A tryptophan in a loop, close in sequence to two histidines, is the most distinctive residue of this site on the target, a cupin type-2 domain-containing protein. The binder is a nanobody with three binding loops, CDR1 to CDR3. All structures and binding outcomes here are computed predictions, not laboratory measurements.

Target: MIVRRVAEVQEEEITEEGAKGVKKRVLLGPEEGVPNFVMRYFTVSPGGVTPLHSHPWEHEIYILEGKGEVFCGGEREGVEEGAAVFIPPDVLHQIRNTGKSSLQLLCLIPLR

Starting nanobody: QVQLQESGGGLVQAGGSLRLSCAASGTTFSINTMGWYRQAPGKEREFVAAIGSGGDTEYADSVKGRFTISRDNAKNTVYLQMNSLKPEDTAVYYCAVQEYRDYDYGDDYYWGQGTQVTVSS

Modelled complex:
Amino acid sequence: MIVRRVAEVQEEEITEEGAKGVKKRVLLGPEEGVPNFVMRYFTVSPGGVTPLHSHPWEHEIYILEGKGEVFCGGEREGVEEGAAVFIPPDVLHQIRNTGKSSLQLLCLIPLR
Amino acid sequence: QVQLQESGGGLVQAGGSLRLSCAASGTTFSINTMGWYRQAPGKEREFVAAIGSGGDTEYADSVKGRFTISRDNAKNTVYLQMNSLKPEDTAVYYCAVQEYRDYDYGDDYYWGQGTQVTVSS
């Protein structure tokens, strides 16, 4: 059994083109021996945005705190604490912080 | 090695049209996001349009309704049809590919050399 607390995990700033104010933590990944999926923790500052991109795998996202807008496949949906989001493979997506405080979320992707 | 070659830029009158092309090699084109960005003198590079591997599209607000991005996976080519051009569209236009590297890193961006678009009033 492995238990990691968010404060124990190294935070990395996302500097990818189009991203603004985004930090990532890999809470549980290959280094912890996970076999099927990776659990990542994201913090998006007010006015921040994740990269606009698509991949051949899905995202499963849970909003821990704050308010945002999810762009996915030409659709836009407001999300808040307690929202669960499924983003299909191969679809353009981006998450924007639409609130005045930090937007915090968990993001699961398949291990590749 | 990823290589991107833009073409189709030039000088055009306001209200005119141009079609940009970008041929890609050295990447698995069909699974990657393709995009167009632009940079005017003294300004930061800005997003123009993107097309996902599944064919869905997104545009900057400033170009919605005027520009159309499309892709031809058989030719490894992405296009930008630019209609109703304005002087403020004057910039160097860059083709980009976003390649997924790893869950630990963001996507890698690869850029072409750019093609100049000049819109005169």
């Amino acid at each position: 059994m492995i238990v990691r607390r968010v404060a124990e995990v190294q935070e990395e700033e996302i500097t990818e083109e189009g991203a603004k104010g985004v930090k990532k933590r890999v809470l549980l990944g290959p280094e912890e021996g996970v076999p099927n999926f990776v659990m990542r923790y994201f913090t998006v500052s007010p006015g921040g945005v994740t990269p606009l991109h698509s991949h051949p795998w899905e995202h499963e996202i849970y909003i821990l705190e704050g308010k945002g807008e999810v762009f996915c496949g030409g659709e836009r949906e407001g999300v808040e604490e307690g929202a669960a989001v499924f983003i299909p493979p191969d679809v353009l997506h981006q998450i924007r912080n639409t609130g005045k405080s930090s937007l915090q979320l968990l993001c699961l992707i398949p291990l590749r | 090695q990823v290589q991107l070659q833009e073409s189709g830029g030039g000088l055009v009158q306001a209200g005119g049209s141009l079609r940009l092309s970008c041929a890609a090699s050295g990447t698995t084109f069909s699974i990657n996001t393709m995009g167009w960005y632009r940079q005017a003198p003294g300004k930061e590079r800005e997003f123009v349009a993107a097309i996902g591997s599944g064919g869905d599209t997104e545009y900057a607000d400033s170009v919605k309704g005027r520009f159309t991005i499309s892709r031809d996976n058989a030719k490894n080519t992405v296009y930008l049809q630019m209609n109703s051009l304005k002087p403020e569209d004057t910039a160097v236009y860059y083709c980009a590919v976003q390649e997924y590297r790893d869950y630990d890193y963001g996507d890698d961006y690869y850029w072409g050399q750019g093609t100049q678009v000049t819109v005169s009033s």

Numbering runs sequentially along each chain, without an antibody scheme. Each candidate mutates the nanobody and is compared with the working design, the best one so far.

## Candidate 1

What does Asp56→Met do in CDR2?

Result: The modelled interface deteriorates sharply. Asp56 lies against target Gly73, Val91 and Leu92 and hydrogen-bonds to the Leu92 backbone. Methionine's side chain is poorly suited to that bond, which may explain why no reliable binding pose emerges.

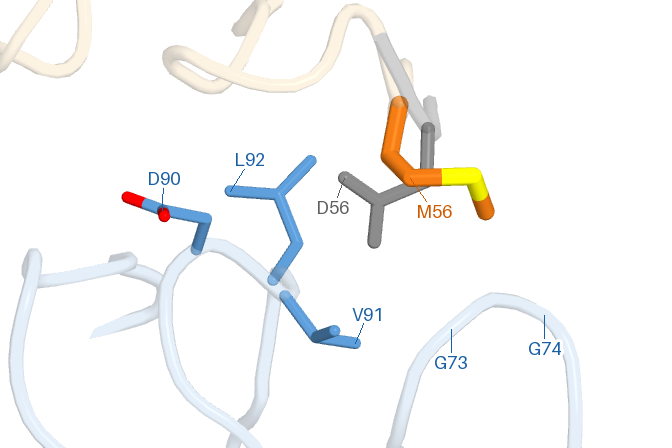
Asp56→Met near target Gly73, Val91 and Leu92, with the old side chain gray, the new one orange and target residues blue. The close-ups each come from a single predicted structure, whose polar contacts are dashed; the description keeps to bonds found in a majority of the models.

## Candidate 2

How does Asp56→His compare?

Result: It scores below the working design, and its placement is uncertain. Histidine can form hydrogen bonds, but its ring probably cannot reproduce aspartate's geometry at the backbone of target Leu92.

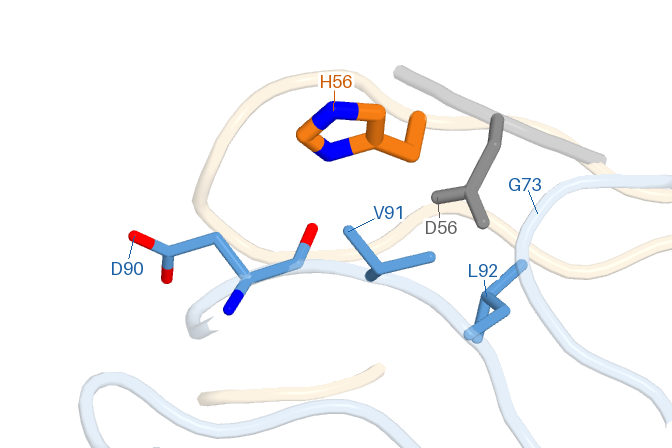
Asp56→His near target Gly73, Val91 and Leu92.

## Candidate 3

What follows from Gly106→Val in CDR3?

Result: Computed binding is essentially unchanged. Glycine only grazes target Glu16, whereas valine rests on target Ile14, but the binder's Asp56 loses touch with target Gly73. The new hydrophobic contact brings no net gain, and Gly106 stays.

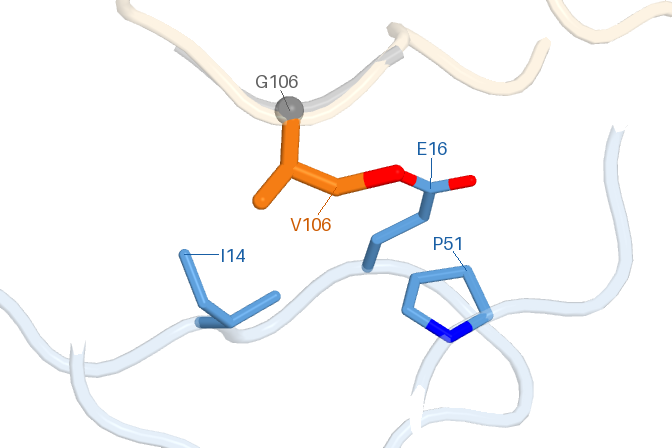
Gly106→Val near target Ile14, Glu16 and Pro51.

## Candidate 4

What happens with Glu58→Asp/Asp102→Glu, in CDR2 and CDR3?

Result: The modelled interface improves, and this becomes the working design. Asp58 keeps glutamate's salt bridge to target Arg76 and its packing against Leu52 and Phe71. Asp102 has no stable partner, while the longer Glu102 reaches target Arg112.

The binder's Tyr103 leaves target Pro30 and Val38, and its Tyr105 settles against target Trp57 and Ile109, bonding to the Pro110 backbone. The new salt bridge plausibly anchors this arrangement, though neither mutation is tested alone.

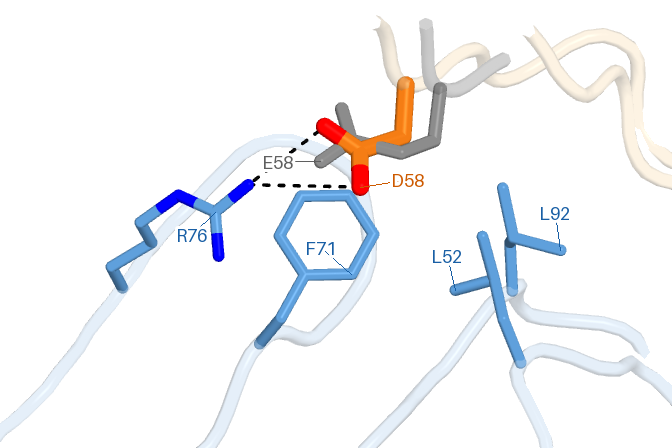
Glu58→Asp near target Leu52, Phe71 and Arg76.

## Candidate 5

What is the effect of Asp56→Ser in CDR2?

Result: Computed binding drops steeply, leaving no dependable pose. Serine is polar, but it is shorter than aspartate and uncharged, so it may be unable to hold the backbone of target Leu92.

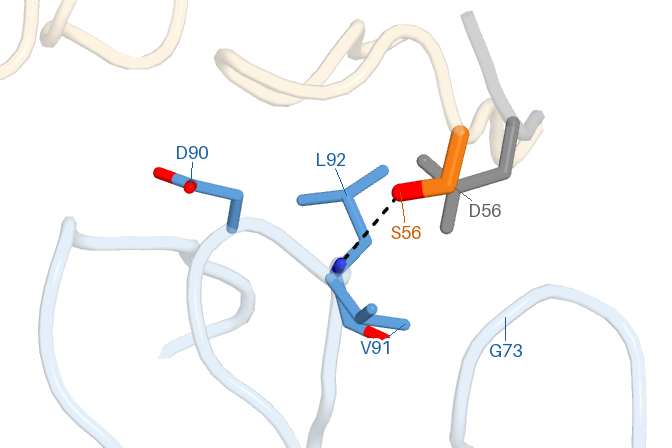
Asp56→Ser near target Gly73, Val91 and Leu92.

## Candidate 6

How does Glu102→Asn fare in CDR3?

Result: It is expected to reduce affinity greatly, and the complex becomes uncertain. Asparagine lacks both the charge and the reach that glutamate uses to pair with target Arg112, supporting the idea that this salt bridge matters.

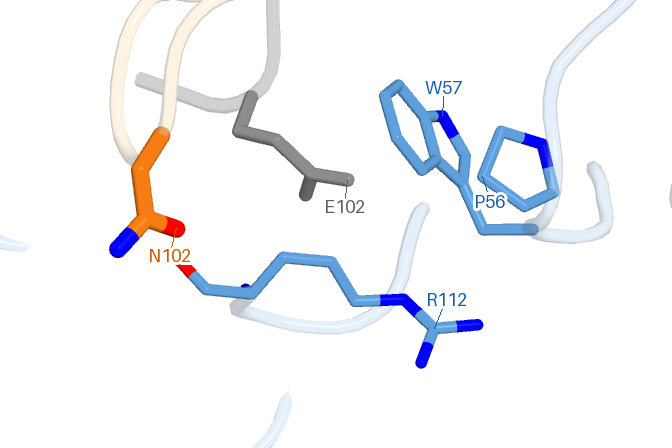
Glu102→Asn near target Pro56, Trp57 and Arg112.

## Candidate 7

What does Tyr105→Leu do in CDR3?

Result: The candidate scores far below the working design, with no trustworthy pose. Tyrosine packs against target Trp57, Ile109 and Arg112 and hydrogen-bonds to the backbones of Pro110 and Arg112. Leucine offers neither ring nor hydroxyl, so hydrophobicity alone seems insufficient.

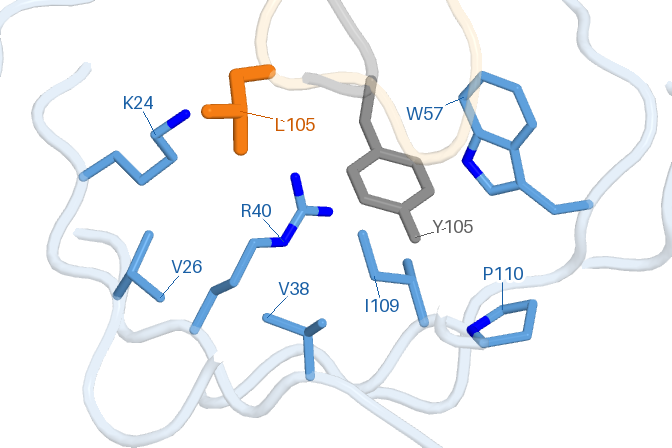
Tyr105→Leu, overlaid on the earlier design's pose, near target Trp57, Ile109 and Pro110.

## Candidate 8

What comes of Asp58→Glu/Asp107→Tyr, in CDR2 and CDR3?

Result: Computed binding goes down. Glu58 makes the same contacts as aspartate. Tyr107 removes a like-charge encounter with target Glu16 and packs against Glu16 and His53, but gives up aspartate's hydrogen bond to His53.

The binder's Tyr100 also loses target His55 and Pro56, and its Glu102 loses target Arg112. The rigid new ring may be displacing the loop.

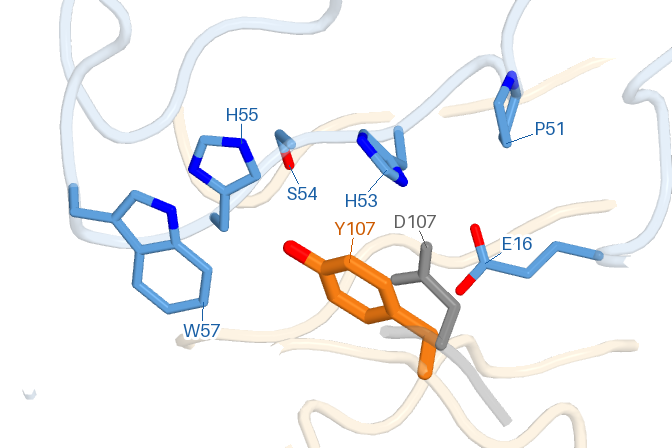
Asp107→Tyr near target Glu16, His53 and His55.

## Candidate 9

How does Asp58→Glu/Tyr100→Trp compare, in the same two loops?

Result: This pair is expected to hurt binding. Glu58 retains target Leu52, Phe71 and Arg76, and Trp100 covers target His55, Pro56 and Trp57 just as tyrosine does. The contacts do not explain the decline.

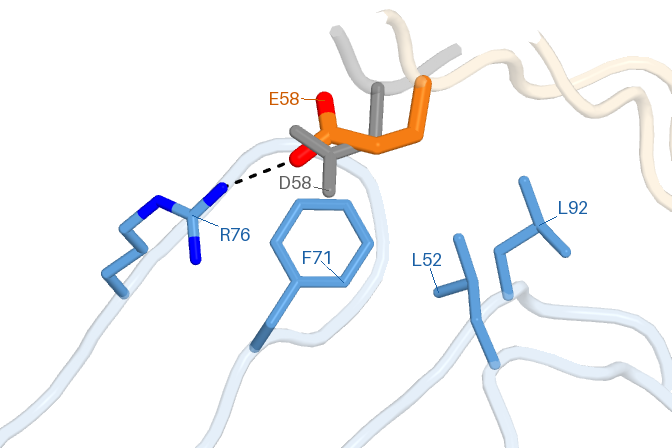
Asp58→Glu near target Leu52, Phe71 and Arg76.

## Candidate 10

What is the effect of Gly54→Ile in CDR2?

Result: It is expected to enhance affinity and joins the working design. Glycine only brushes target Asp90, while isoleucine packs against both Asp90 and Val91. The branched side chain probably fills space that glycine leaves empty.

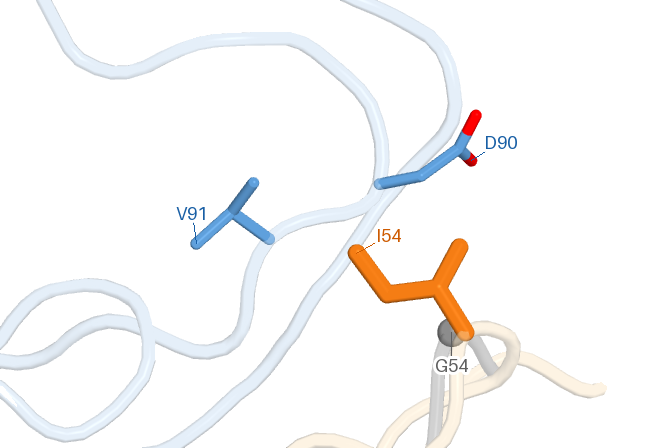
Gly54→Ile near target Asp90 and Val91.

## Candidate 11

What follows from Tyr105→Ile in CDR3?

Result: Computed binding falls a long way, and no convincing pose remains. Like leucine, isoleucine presumably cannot replace a ring against target Trp57 together with hydrogen bonds to the backbones of Pro110 and Arg112.

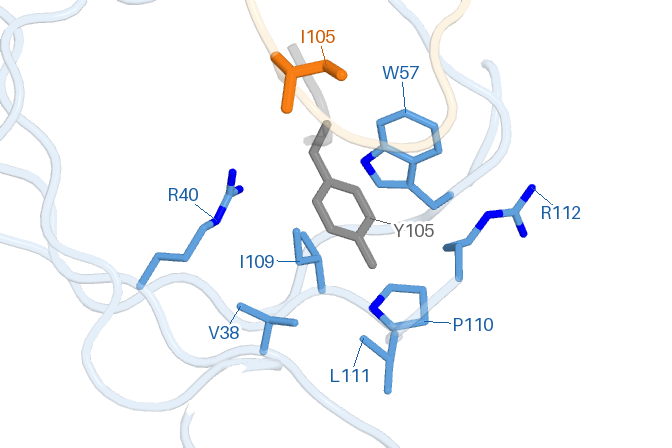
Tyr105→Ile, overlaid on the earlier design's pose, near target Trp57, Ile109, Pro110 and Arg112.

## Candidate 12

What happens with Ala50→Met/Asp56→Ile/Asp107→Gln, across CDR2 and CDR3?

Result: The modelled interface deteriorates severely, with no reliable placement. Beforehand, Ala50 lightly touches target Leu52 and Leu92, Asp56 bonds to the Leu92 backbone, and Asp107 bonds to target His53. Losing Asp56 is a likely cause given the earlier substitutions, but the three effects cannot be separated.

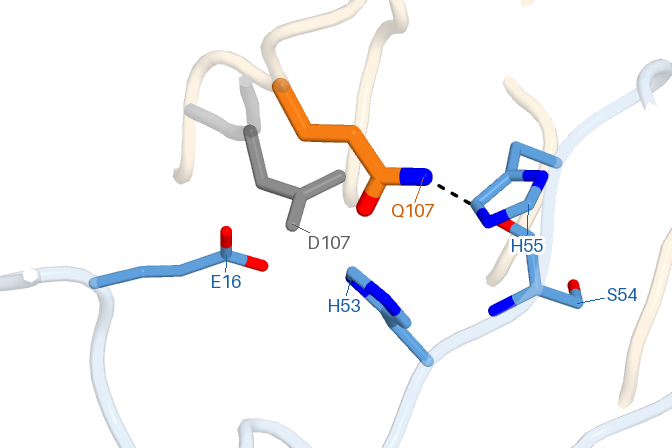
Asp107→Gln near target Glu16, His53 and His55.

## Candidate 13

How does Asp58→Lys/Tyr100→Arg/Tyr105→Arg fare, across CDR2 and CDR3?

Result: These mutations are expected to hurt binding badly. Lys58 gains a hydrogen bond to target Gln94 but replaces the Arg76 salt bridge with like charges. Arg100 keeps target Pro56 and Trp57 but loses His55, and Arg105 retains none of tyrosine's stable contacts. A new salt bridge from the binder's Asp104 to target Arg40 apparently cannot compensate.

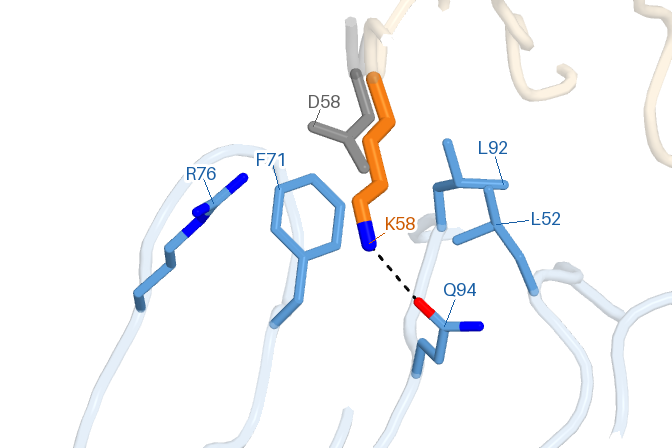
Asp58→Lys near target Phe71, Arg76 and Gln94.

## Candidate 14

What does Tyr100→Trp do by itself in CDR3?

Result: It scores well below the working design, a large loss. Both rings sit against target His55, Pro56 and Trp57, so the contacts leave the drop unexplained.

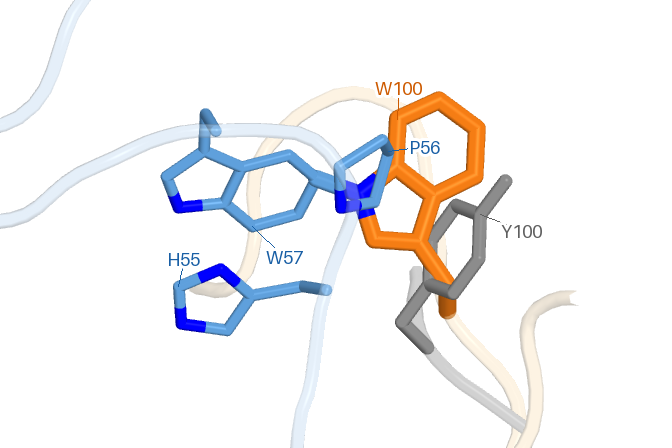
Tyr100→Trp near target His55, Pro56 and Trp57.

## Candidate 15

What comes of Asp56→Gly in CDR2?

Result: A large reduction in affinity is expected. Glycine scarcely reaches target Leu92, and the backbone hydrogen bond disappears. With larger and smaller replacements all scoring lower, aspartate's particular shape and chemistry appear to matter.

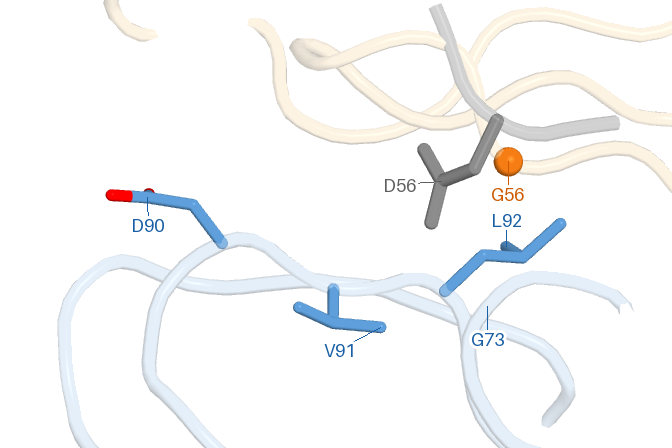
Asp56→Gly near target Gly73, Val91 and Leu92.

## Candidate 16

What happens with Asp58→Glu/Tyr100→Trp/Asp107→Met, across CDR2 and CDR3?

Result: Computed binding goes up substantially, and all three mutations enter the working design. Glu58 keeps target Arg76 and Phe71 and adds Leu52, while Trp100 keeps tyrosine's partners. Met107 trades aspartate's hydrogen bond to target His53 for packing across Glu16, His53 and His55, and removes the repulsion with Glu16.

Elsewhere, the binder's Tyr37, Gln98 and Tyr109 gain contacts with target Glu17, Leu52 and Glu16, respectively. Its Thr33 loses a bond to the target Ser54 backbone, and its Ile54 leaves target Asp90.

Trp100 scores lower both alone and with Glu58, which points to Met107, whose flexible, neutral chain may fit where tyrosine's ring does not. Methionine is never tested alone, however, so the gain belongs to the combination.

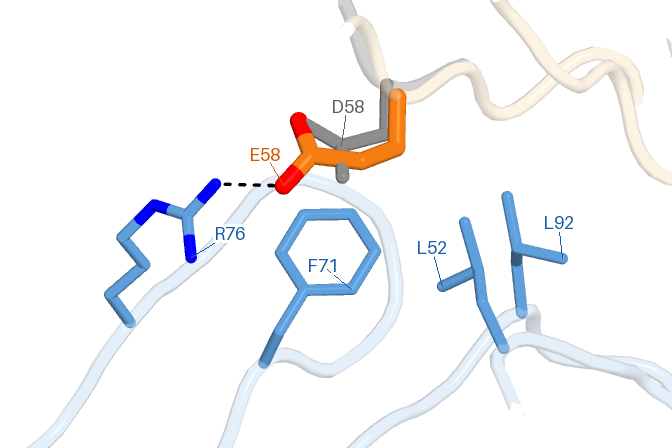
Asp58→Glu near target Leu52, Phe71 and Arg76.

## Candidate 17

What is the effect of Tyr109→Trp in CDR3?

Result: The modelled interface deteriorates. Tryptophan preserves tyrosine's hydrogen bond to target Glu16 and its packing against Glu16 and Glu17, but the binder's framework Tyr37 loses Glu17. The larger ring may disturb that neighbouring contact, and Tyr109 stays.

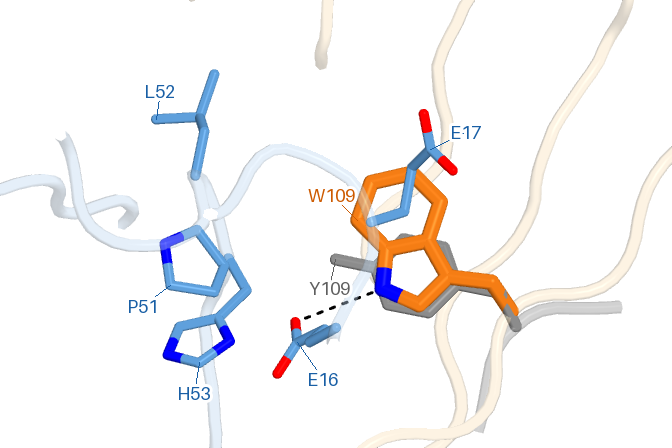
Tyr109→Trp near target Glu16 and Glu17.

## What this target wants

Candidate 16 is the best overall, scoring far above the start with a confidently predicted interface. It carries Gly54→Ile/Tyr100→Trp/Asp102→Glu/Asp107→Met, with position 58 back at its original glutamate.

Final nanobody: QVQLQESGGGLVQAGGSLRLSCAASGTTFSINTMGWYRQAPGKEREFVAAIGSIGDTEYADSVKGRFTISRDNAKNTVYLQMNSLKPEDTAVYYCAVQEWREYDYGMDYYWGQGTQVTVSS

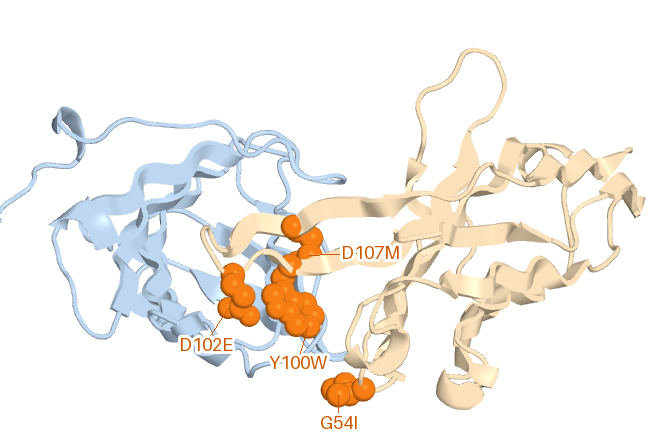
The final complex, with the target pale blue, the binder pale orange and side chains that differ from the start as orange spheres.

The predictions favor three polar anchors on the binder: Asp56 against the backbone of target Leu92, an acidic residue at 58 facing target Arg76, and Glu102 reaching target Arg112. Around target Trp57 they favor aromatic rings, with tyrosine at 105 supplying both packing and hydrogen bonds. Tryptophan at 100 is favored only alongside Glu58 and Met107, the methionine lying across target Glu16, His53 and His55. Isoleucine is preferred to glycine at binder position 54, and tyrosine to tryptophan at 109, beside target Glu16 and Glu17.

The predictions argue against replacing the binder's Asp56, putting a short neutral side chain at 102, or making 105 aliphatic. Positive charges at 58, 100 and 105 and a bulky ring at 107 also look unfavorable, although these appear only in combinations.